# A Minibinder for the Helical Face of HPr

A methionine side chain projects from a helix of HPr, the bacterial phosphocarrier protein, and the 92-residue minibinder studied here starts with several side chains gathered around it. All structures and changes in binding described below are computed predictions, not laboratory observations.

Target sequence: MYKIAVEVKNKTGLHARPAALFVQTASKFKSEIFIEKEGKKVNAKSIMGVMSLAVSQGTKIEISASGEDEKEAVEALVALIDSKFGEE

Starting binder: GLVRVARRVFRELLRRTRDPDRRFFYEVSAEDLVSLFEEEPREYRRRFRRAARQGPSTSARALLALVREIVGEYGSPEPFRDFLRDMARVVQ

Folding the sequences together gives this model.
């Protein structure tokens, strides 16, 4: 298992298009991947789960993965978050 | 069955959705639902049949009822309001 804590800094957080991009990226990896906010942990490959977290700008989250590509998975998602999903 | 109906309805929904960002969100949402149905087929086929019995409707309308139920289980349906509205237009 590999995990990193990260702060979401884009204006819209994990809503609509950012959430869809996050889920699409997570789905490329074979590992089981989770995103956690304030003790609520959901499957990062489920848009319904991710949207249910209501992650807004400034929220601290934890991304964890378990599997053969766990490090690559977490690092890709953290990089996506740090790039603000290509938004300003 | 359920997966065949879902793929037919979602294909039509995506075809009718011209805005690229909206279509992308709908595509990811549709894929999530189909995966859910394939991972727990007995559960969702049972719920699908129950939805079909509760109204005078097509299989497509039963699918909409099931999807509304599922979205509601995750909490507020608000993030999926447009998806459900546009899906309702497809099944009518």
């Amino acid at each position: 298992m590999y995990k990193i804590a990260v702060e979401v800094k884009n204006k819209t957080g994990l809503h609509a298009r950012p959430a869809a991009l996050f889920v699409q990226t997570a789905s490329k990896f074979k590992s089981e991947i989770f995103i956690e906010k304030e003790g609520k942990k959901v499957n990062a490959k489920s848009i319904m789960g991710v949207m249910s977290l209501a992650v807004s700008q400034g929220t601290k989250i934890e991304i964890s993965a378990s599997g053969e590509d766990e490090k690559e998975a977490v690092e890709a998602l953290v990089a996506l978050i740090d790039s603000k999903f290509g938004e300003e | 069955g359920l997966v065949r109906v879902a793929r037919r309805v979602f294909r039509e929904l995506l075809r009718r959705t011209r805005d690229p960002d909206r279509r992308f969100f709908y595509e990811v949402s549709a894929e999530d639902l189909v995966s859910l149905f394939e991972e727990e087929p007995r559960e969702y086929r049972r719920r699908f049949r129950r939805a079909a019995r509760q109204g005078p409707s097509t299989s497509a309308r039963a699918l909409l009822a099931l999807v509304r139920e599922i979205v509601g289980e995750y909490g507020s349906p608000e993030p999926f309001r447009d998806f459900l509205r546009d899906m309702a237009r497809v099944v009518q």

The methionine is HPr's Met48. The binder meets it with Leu33 from helix 2, Ile70 and Tyr74 from helix 4, and Phe80 from a loop. Along helix 2, the binder's Phe24, Phe25 and Val28 cover a largely nonpolar patch, while Asp21 forms a salt bridge with HPr's Arg17. The binder's Asp32 hydrogen-bonds to the target's Ser46 and to the backbone of Ile47 and Met48.

Each variant carries two swaps in the binder and is compared with the working design, the best sequence up to that point.

## The contact face of helix 2

The variant with leucine in place of Phe25 and valine in place of Leu33 is predicted to bind the target better. Leu25 keeps HPr's Ala16 but gives up Ile47 and Met51, and Val33 still touches the target's Met48. Elsewhere, the binder's Leu36 now reaches Met48, and its Tyr74 reaches HPr's Ser52. Smaller side chains may let their neighbours settle closer, though neither swap can be credited alone. Both enter the working design.

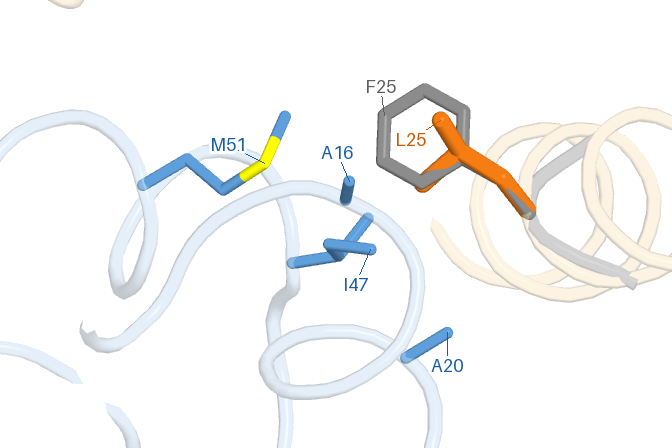
Leucine in place of Phe25, with the old side chain gray, the new one orange, and HPr's Ala16, Ala20, Ile47 and Met51 blue. The close-ups each come from a single predicted structure, whose polar contacts are dashed; only those that persist from model to model count as bonds in the text.

With methionine in place of Asp32 and phenylalanine in place of Val33, the modelled complex is far less stable, and no reliable arrangement emerges. Methionine cannot reproduce the carboxylate's hydrogen bonds around HPr's Ser46, and an aromatic ring may crowd its Met48. Neither swap is kept.

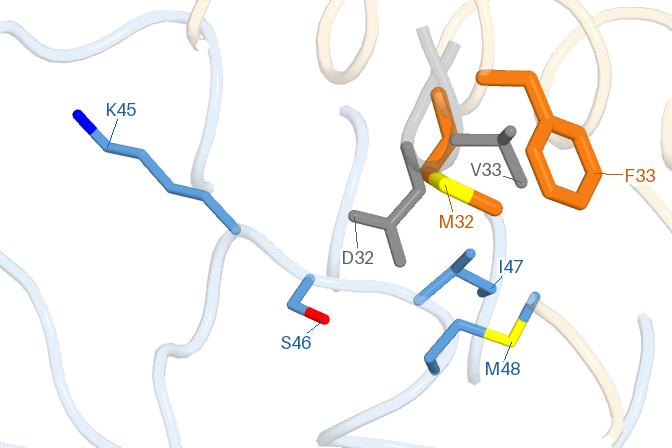
Methionine in place of Asp32 and phenylalanine in place of Val33, beside HPr's Ser46, Ile47 and Met48.

Given tyrosine in place of Val28 and lysine in place of Ser29, the binder is expected to bind far worse. Val28 fits against HPr's Ala20, Val23 and Ile47, while Ser29 only grazes that isoleucine. The new side chains cannot be placed with confidence, but both are much larger and may hold the helix off the surface.

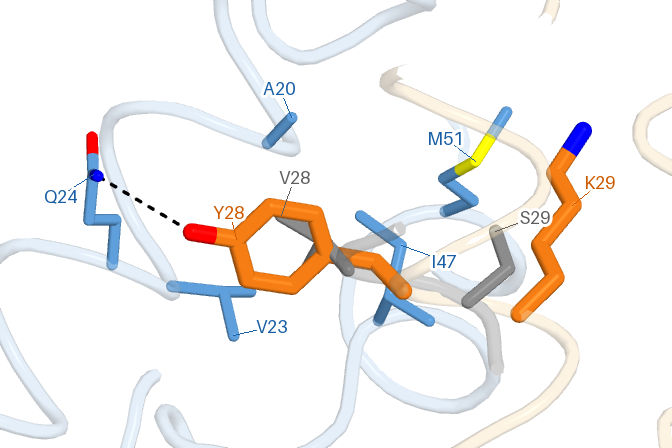
Tyrosine in place of Val28 and lysine in place of Ser29, near HPr's Ala20, Val23 and Ile47.

The variant with arginine in place of Val28 and serine in place of Val33 looks, in the prediction, like a far worse binder than the working design. Its position on HPr is uncertain. Arginine would bring bulk and charge into a nonpolar patch, and serine offers the target's Met48 less hydrocarbon than valine does. Both valines stay.

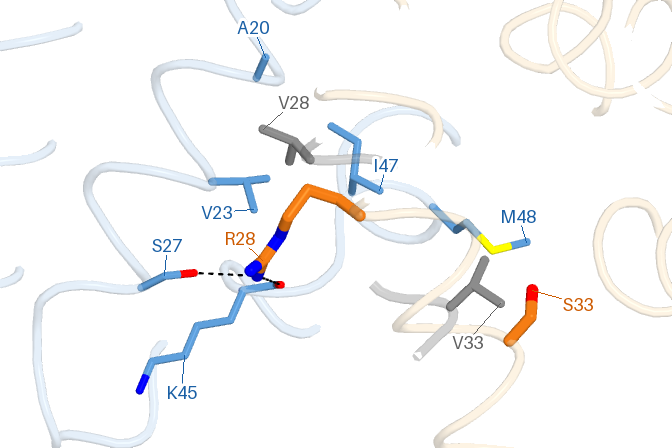
Arginine in place of Val28 and serine in place of Val33, near HPr's Ala20, Val23, Ile47 and Met48.

## Around the target's Ala16, Met48 and Met51

With lysine in place of Leu25 and valine in place of Ile70, the computed association seems to deteriorate sharply, leaving no dependable structure. Leu25 rests on HPr's Ala16, where a charged group might lose water without finding a partner. Shortening Ile70 could also loosen the binder's cover over Met48.

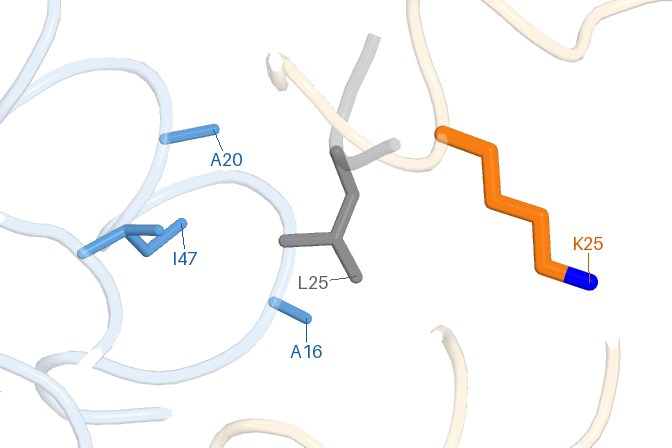
Lysine in place of Leu25, overlaid on the working design's pose, with HPr's Ala16, Ala20 and Ile47.

The variant with proline in place of Leu36 and glycine in place of Phe80 is predicted to bind far worse. Its geometry is unresolved, so the old contacts must guide interpretation. Glycine removes a ring that spans HPr's Ile47, Met48 and Met51. Proline replaces another Met48 contact and, lacking a backbone amide hydrogen, may distort helix 2.

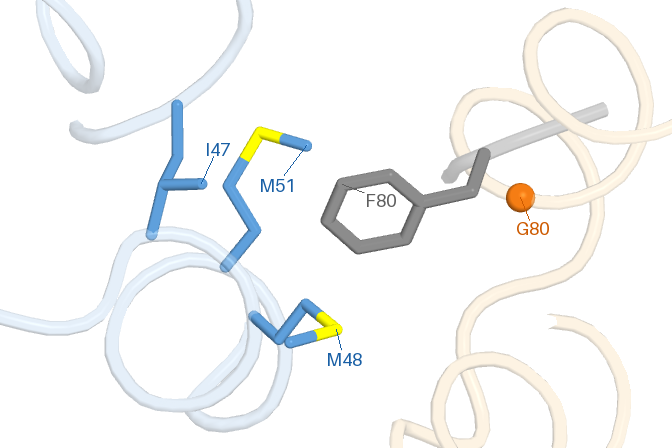
Glycine in place of Phe80, overlaid on the working design's pose, with HPr's Ile47, Met48 and Met51.

Following the introduction of leucine in place of Val33 and glutamate in place of Pro79, the modelled complex is much less stable. Leu33 keeps the contact with HPr's Met48, and Glu79 keeps the target's Met51 while adding a hydrogen bond to its His15. The binder's Leu36, however, loses Met48. These small shifts hardly explain so large a drop; losing proline's stiffness in the loop may contribute. An extra hydrogen bond does not guarantee a better design.

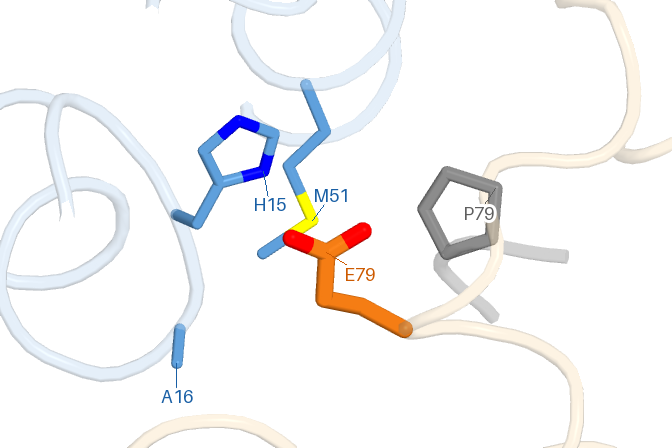
Glutamate in place of Pro79, beside HPr's His15, Ala16 and Met51.

## The polar contact at Ser46 and its nonpolar surroundings

Given glutamate in place of Asp32 and proline in place of Ile70, the binder is expected to bind far worse. Glu32 still hydrogen-bonds to HPr's Ser46 and Ile47 backbone, but not to the Met48 backbone. Pro70 touches Met48 and the binder's Val71 joins it, as Val33 and Leu36 withdraw. The binder's Leu25 also gains HPr's Ile47, and Tyr74 a hydrogen bond to Ser46. Proline inside helix 4 is a plausible cause, although this pair cannot separate the two effects.

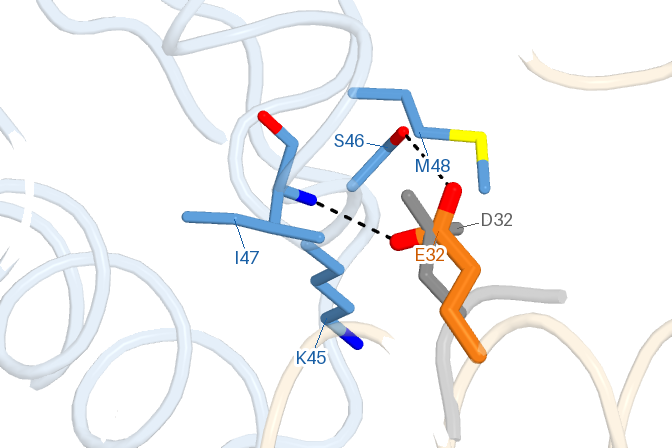
Glutamate in place of Asp32, beside HPr's Lys45, Ser46, Ile47 and Met48.

The variant with leucine in place of Asp32 and alanine in place of Ile70 looks far worse in predicted binding and has no trustworthy placement. Leucine resembles aspartate in shape, but its side chain cannot accept hydrogen bonds from the target's backbone. Alanine probably leaves HPr's Met48 less well covered.

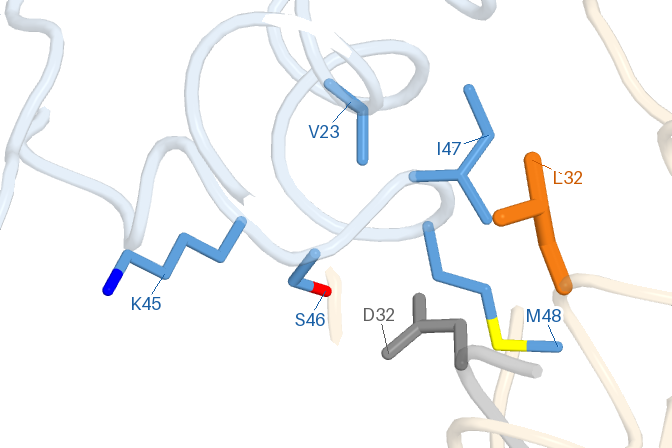
Leucine in place of Asp32, near HPr's Ser46, Ile47 and Met48.

With methionine in place of Leu25 and threonine in place of Val71, the computed association seems to weaken greatly, and the docking is uncertain. The old contacts offer little explanation: Leu25 touches only HPr's Ala16, and Val71 scarcely reaches its Met48. A polar threonine might disturb the binder's own packing.

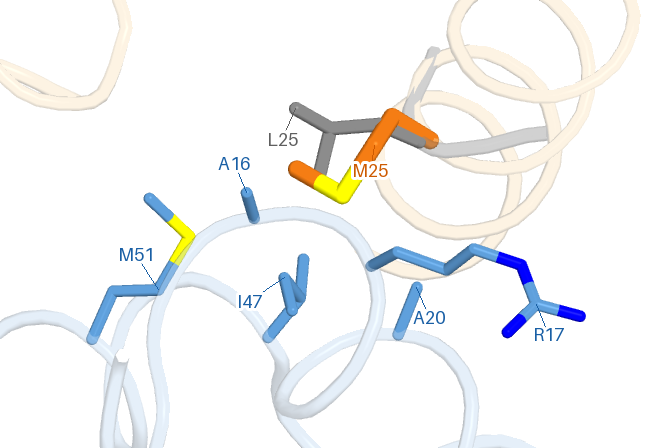
Methionine in place of Leu25, near HPr's Ala16, Ala20, Ile47 and Met51.

The variant with phenylalanine in place of Leu25 and methionine in place of Asp32 is predicted to bind far worse, with no well-defined complex. Phenylalanine fits at position 25 in the starting design, so suspicion falls on the loss of the carboxylate facing HPr's Ser46. The working design still carries Leu25, Asp32 and Val33.

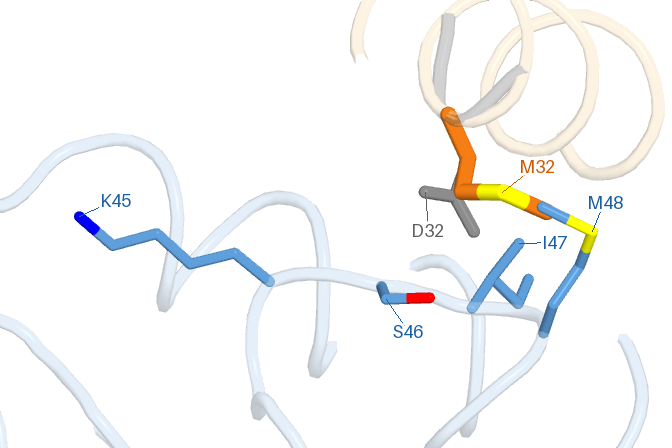
Methionine in place of Asp32, overlaid on the working design's pose, with HPr's Ser46, Ile47 and Met48.

## The flanks of the nonpolar patch

With leucine in place of Ser29 and isoleucine in place of Leu36, the modelled complex is less stable. Leu29 and Leu25 now both lie against HPr's Ile47, but Ile36 hardly reaches the target's Met48, and Asp32 stops packing against it. The gain around the isoleucine apparently fails to repay the loss around the methionine, and the swaps are dropped.

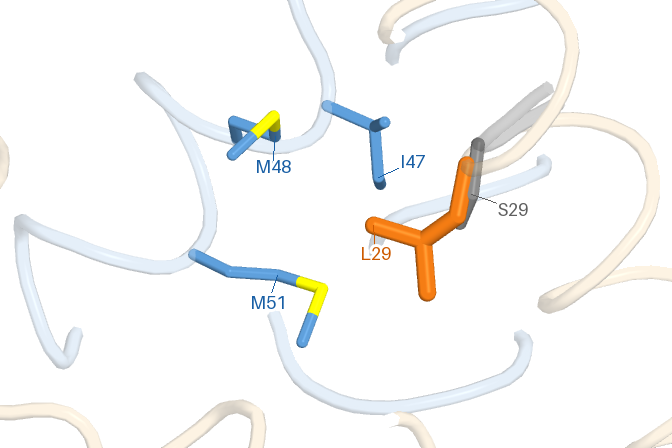
Leucine in place of Ser29, beside HPr's Ile47, Met48 and Met51.

Given serine in place of Phe24 and leucine in place of Val71, the binder is expected to bind far worse and cannot be positioned reliably. The Phe24 ring covers HPr's Ala20, Leu21 and Gln24, a stretch too broad for serine. Leucine at position 71 may also crowd the packing of helix 4.

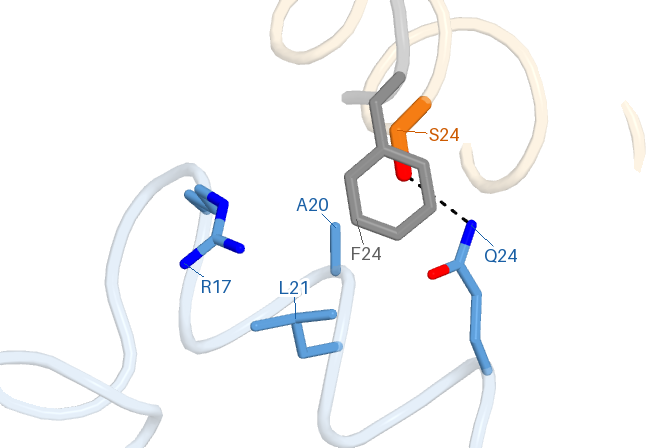
Serine in place of Phe24, facing HPr's Arg17, Ala20, Leu21 and Gln24.

The variant with phenylalanine in place of Tyr74 and serine in place of Pro79 looks, by computation, like a much poorer binder. Tyr74 lies across HPr's Met48, Gly49 and Ser52, and Pro79 rests on its Met51. Without a credible new structure, one can only infer that the tyrosine hydroxyl, the rigid proline ring or both help organize this edge.

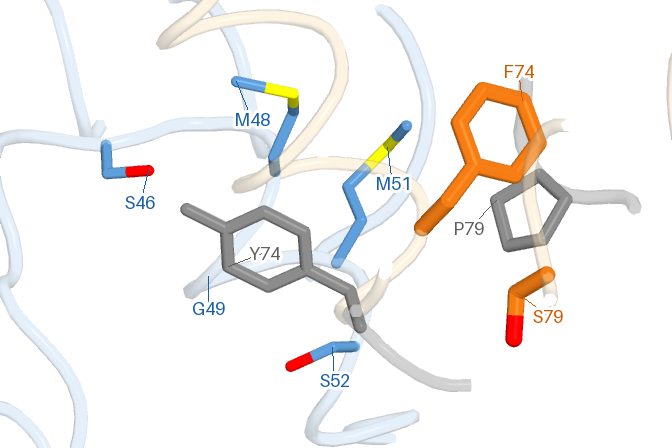
Phenylalanine in place of Tyr74 and serine in place of Pro79, overlaid on the working design's pose, with HPr's Met48, Gly49, Met51 and Ser52.

## Helix 2 from position 21 to position 32

With phenylalanine in place of Leu25 and glutamate in place of Asp32, the predicted association seems to improve. Phe25 reaches beyond HPr's Ala16 to Ile47 and Met51. Glu32 keeps the hydrogen bonds to the target's Ser46 and Ile47 backbone, giving up the one to Met48. The binder's Val71 gains Met48 as Val33 and Leu36 lose it, and Tyr74 leaves HPr's Ser52.

The longer acid may preserve the polar anchor at a spacing that suits the larger ring. Each swap has appeared in a far worse variant, which suggests that their partners there, Pro70 and Met32, were the liabilities. Phe25 and Glu32 join Val33 in the working design.

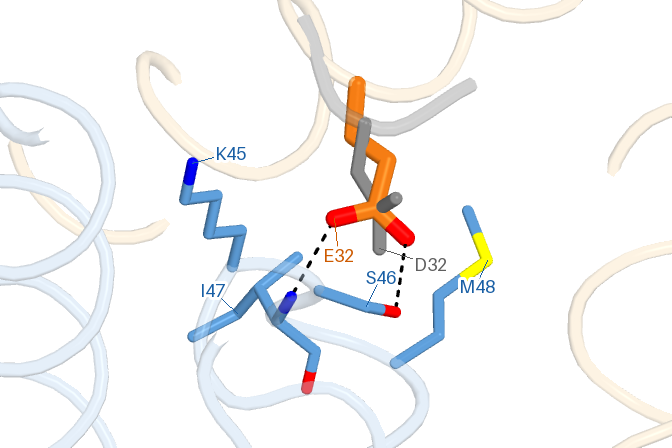
Glutamate in place of Asp32, facing HPr's Lys45, Ser46, Ile47 and Met48.

Following the introduction of aspartate in place of both Ser29 and Glu32, the modelled complex is far less stable and its geometry unclear. Asp29 would put a charge beside HPr's nonpolar Ile47, one helical turn from the binder's other new acid. Asp32 forms hydrogen bonds in earlier designs, so position 29 is the likelier problem, though the shorter acid may also suit this background less well.

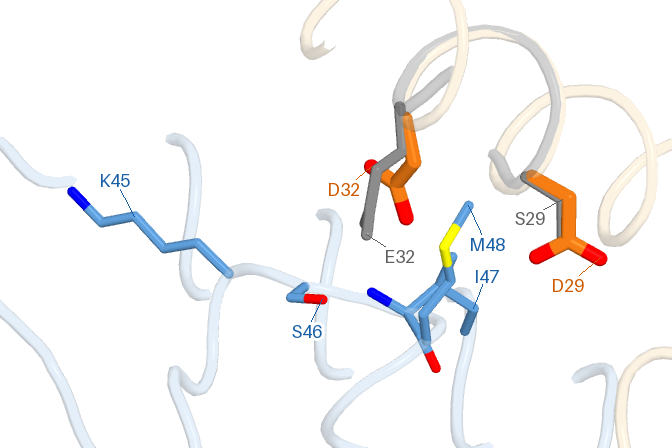
Aspartate in place of Glu32 and Ser29, overlaid on the working design's pose, with HPr's Ser46, Ile47 and Met48.

Given tryptophan in place of Asp21 and histidine in place of Ile70, the binder is expected to bind far worse. The new residues still touch HPr's Arg17 and Met48, respectively. Glu32 gains a hydrogen bond to the Met48 backbone, Tyr74 reaches the target's Ser52, and the binder's Pro77 picks up Met51 as Phe25 loses it. These gains may be outweighed by removing a negative charge beside arginine and setting a polar ring against methionine. Neither swap is kept.

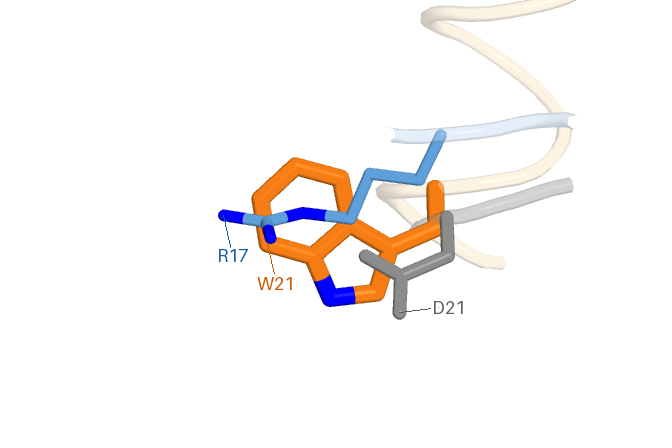
Tryptophan in place of Asp21, beside HPr's Arg17.

## The whole interface

The best design of the series is: GLVRVARRVFRELLRRTRDPDRRFFYEVSAEEVVSLFEEEPREYRRRFRRAARQGPSTSARALLALVREIVGEYGSPEPFRDFLRDMARVVQ

It differs from the start by glutamate in place of Asp32 and valine in place of Leu33, since position 25 is again phenylalanine. It is predicted to bind far better than the start, with a confidently modelled interface.

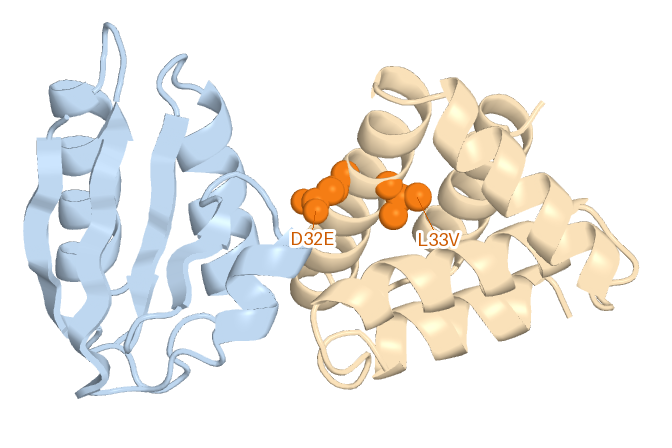
The final complex, with HPr pale blue, the binder pale orange, and side chains that differ from the start as orange spheres.

The predictions favor one acidic anchor within a broad nonpolar surface. Binder position 32 supplies the carboxylate that meets HPr's Ser46 and the adjoining backbone, and the best combination pairs glutamate there with Phe25 and Val33. On helix 2, aromatic Phe24 and Phe25 and compact Val28 cover the target's patch around Ala16, Ala20, Val23 and Ile47. The binder's Ile70, Val71, Tyr74 and Phe80 enclose HPr's Met48, while Pro79 rests on its Met51 and Asp21 lies beside its Arg17.

Because the swaps come in pairs, the cautions for single positions remain inferences. The predictions disfavor a nonpolar residue at binder position 32, bulk at 28, charge at 25 or 29, loss of the rings at 24 or 80, and proline within the contacting helices. They favor keeping the carboxylate at the target's Ser46 and a close, nonpolar cover over its Met48.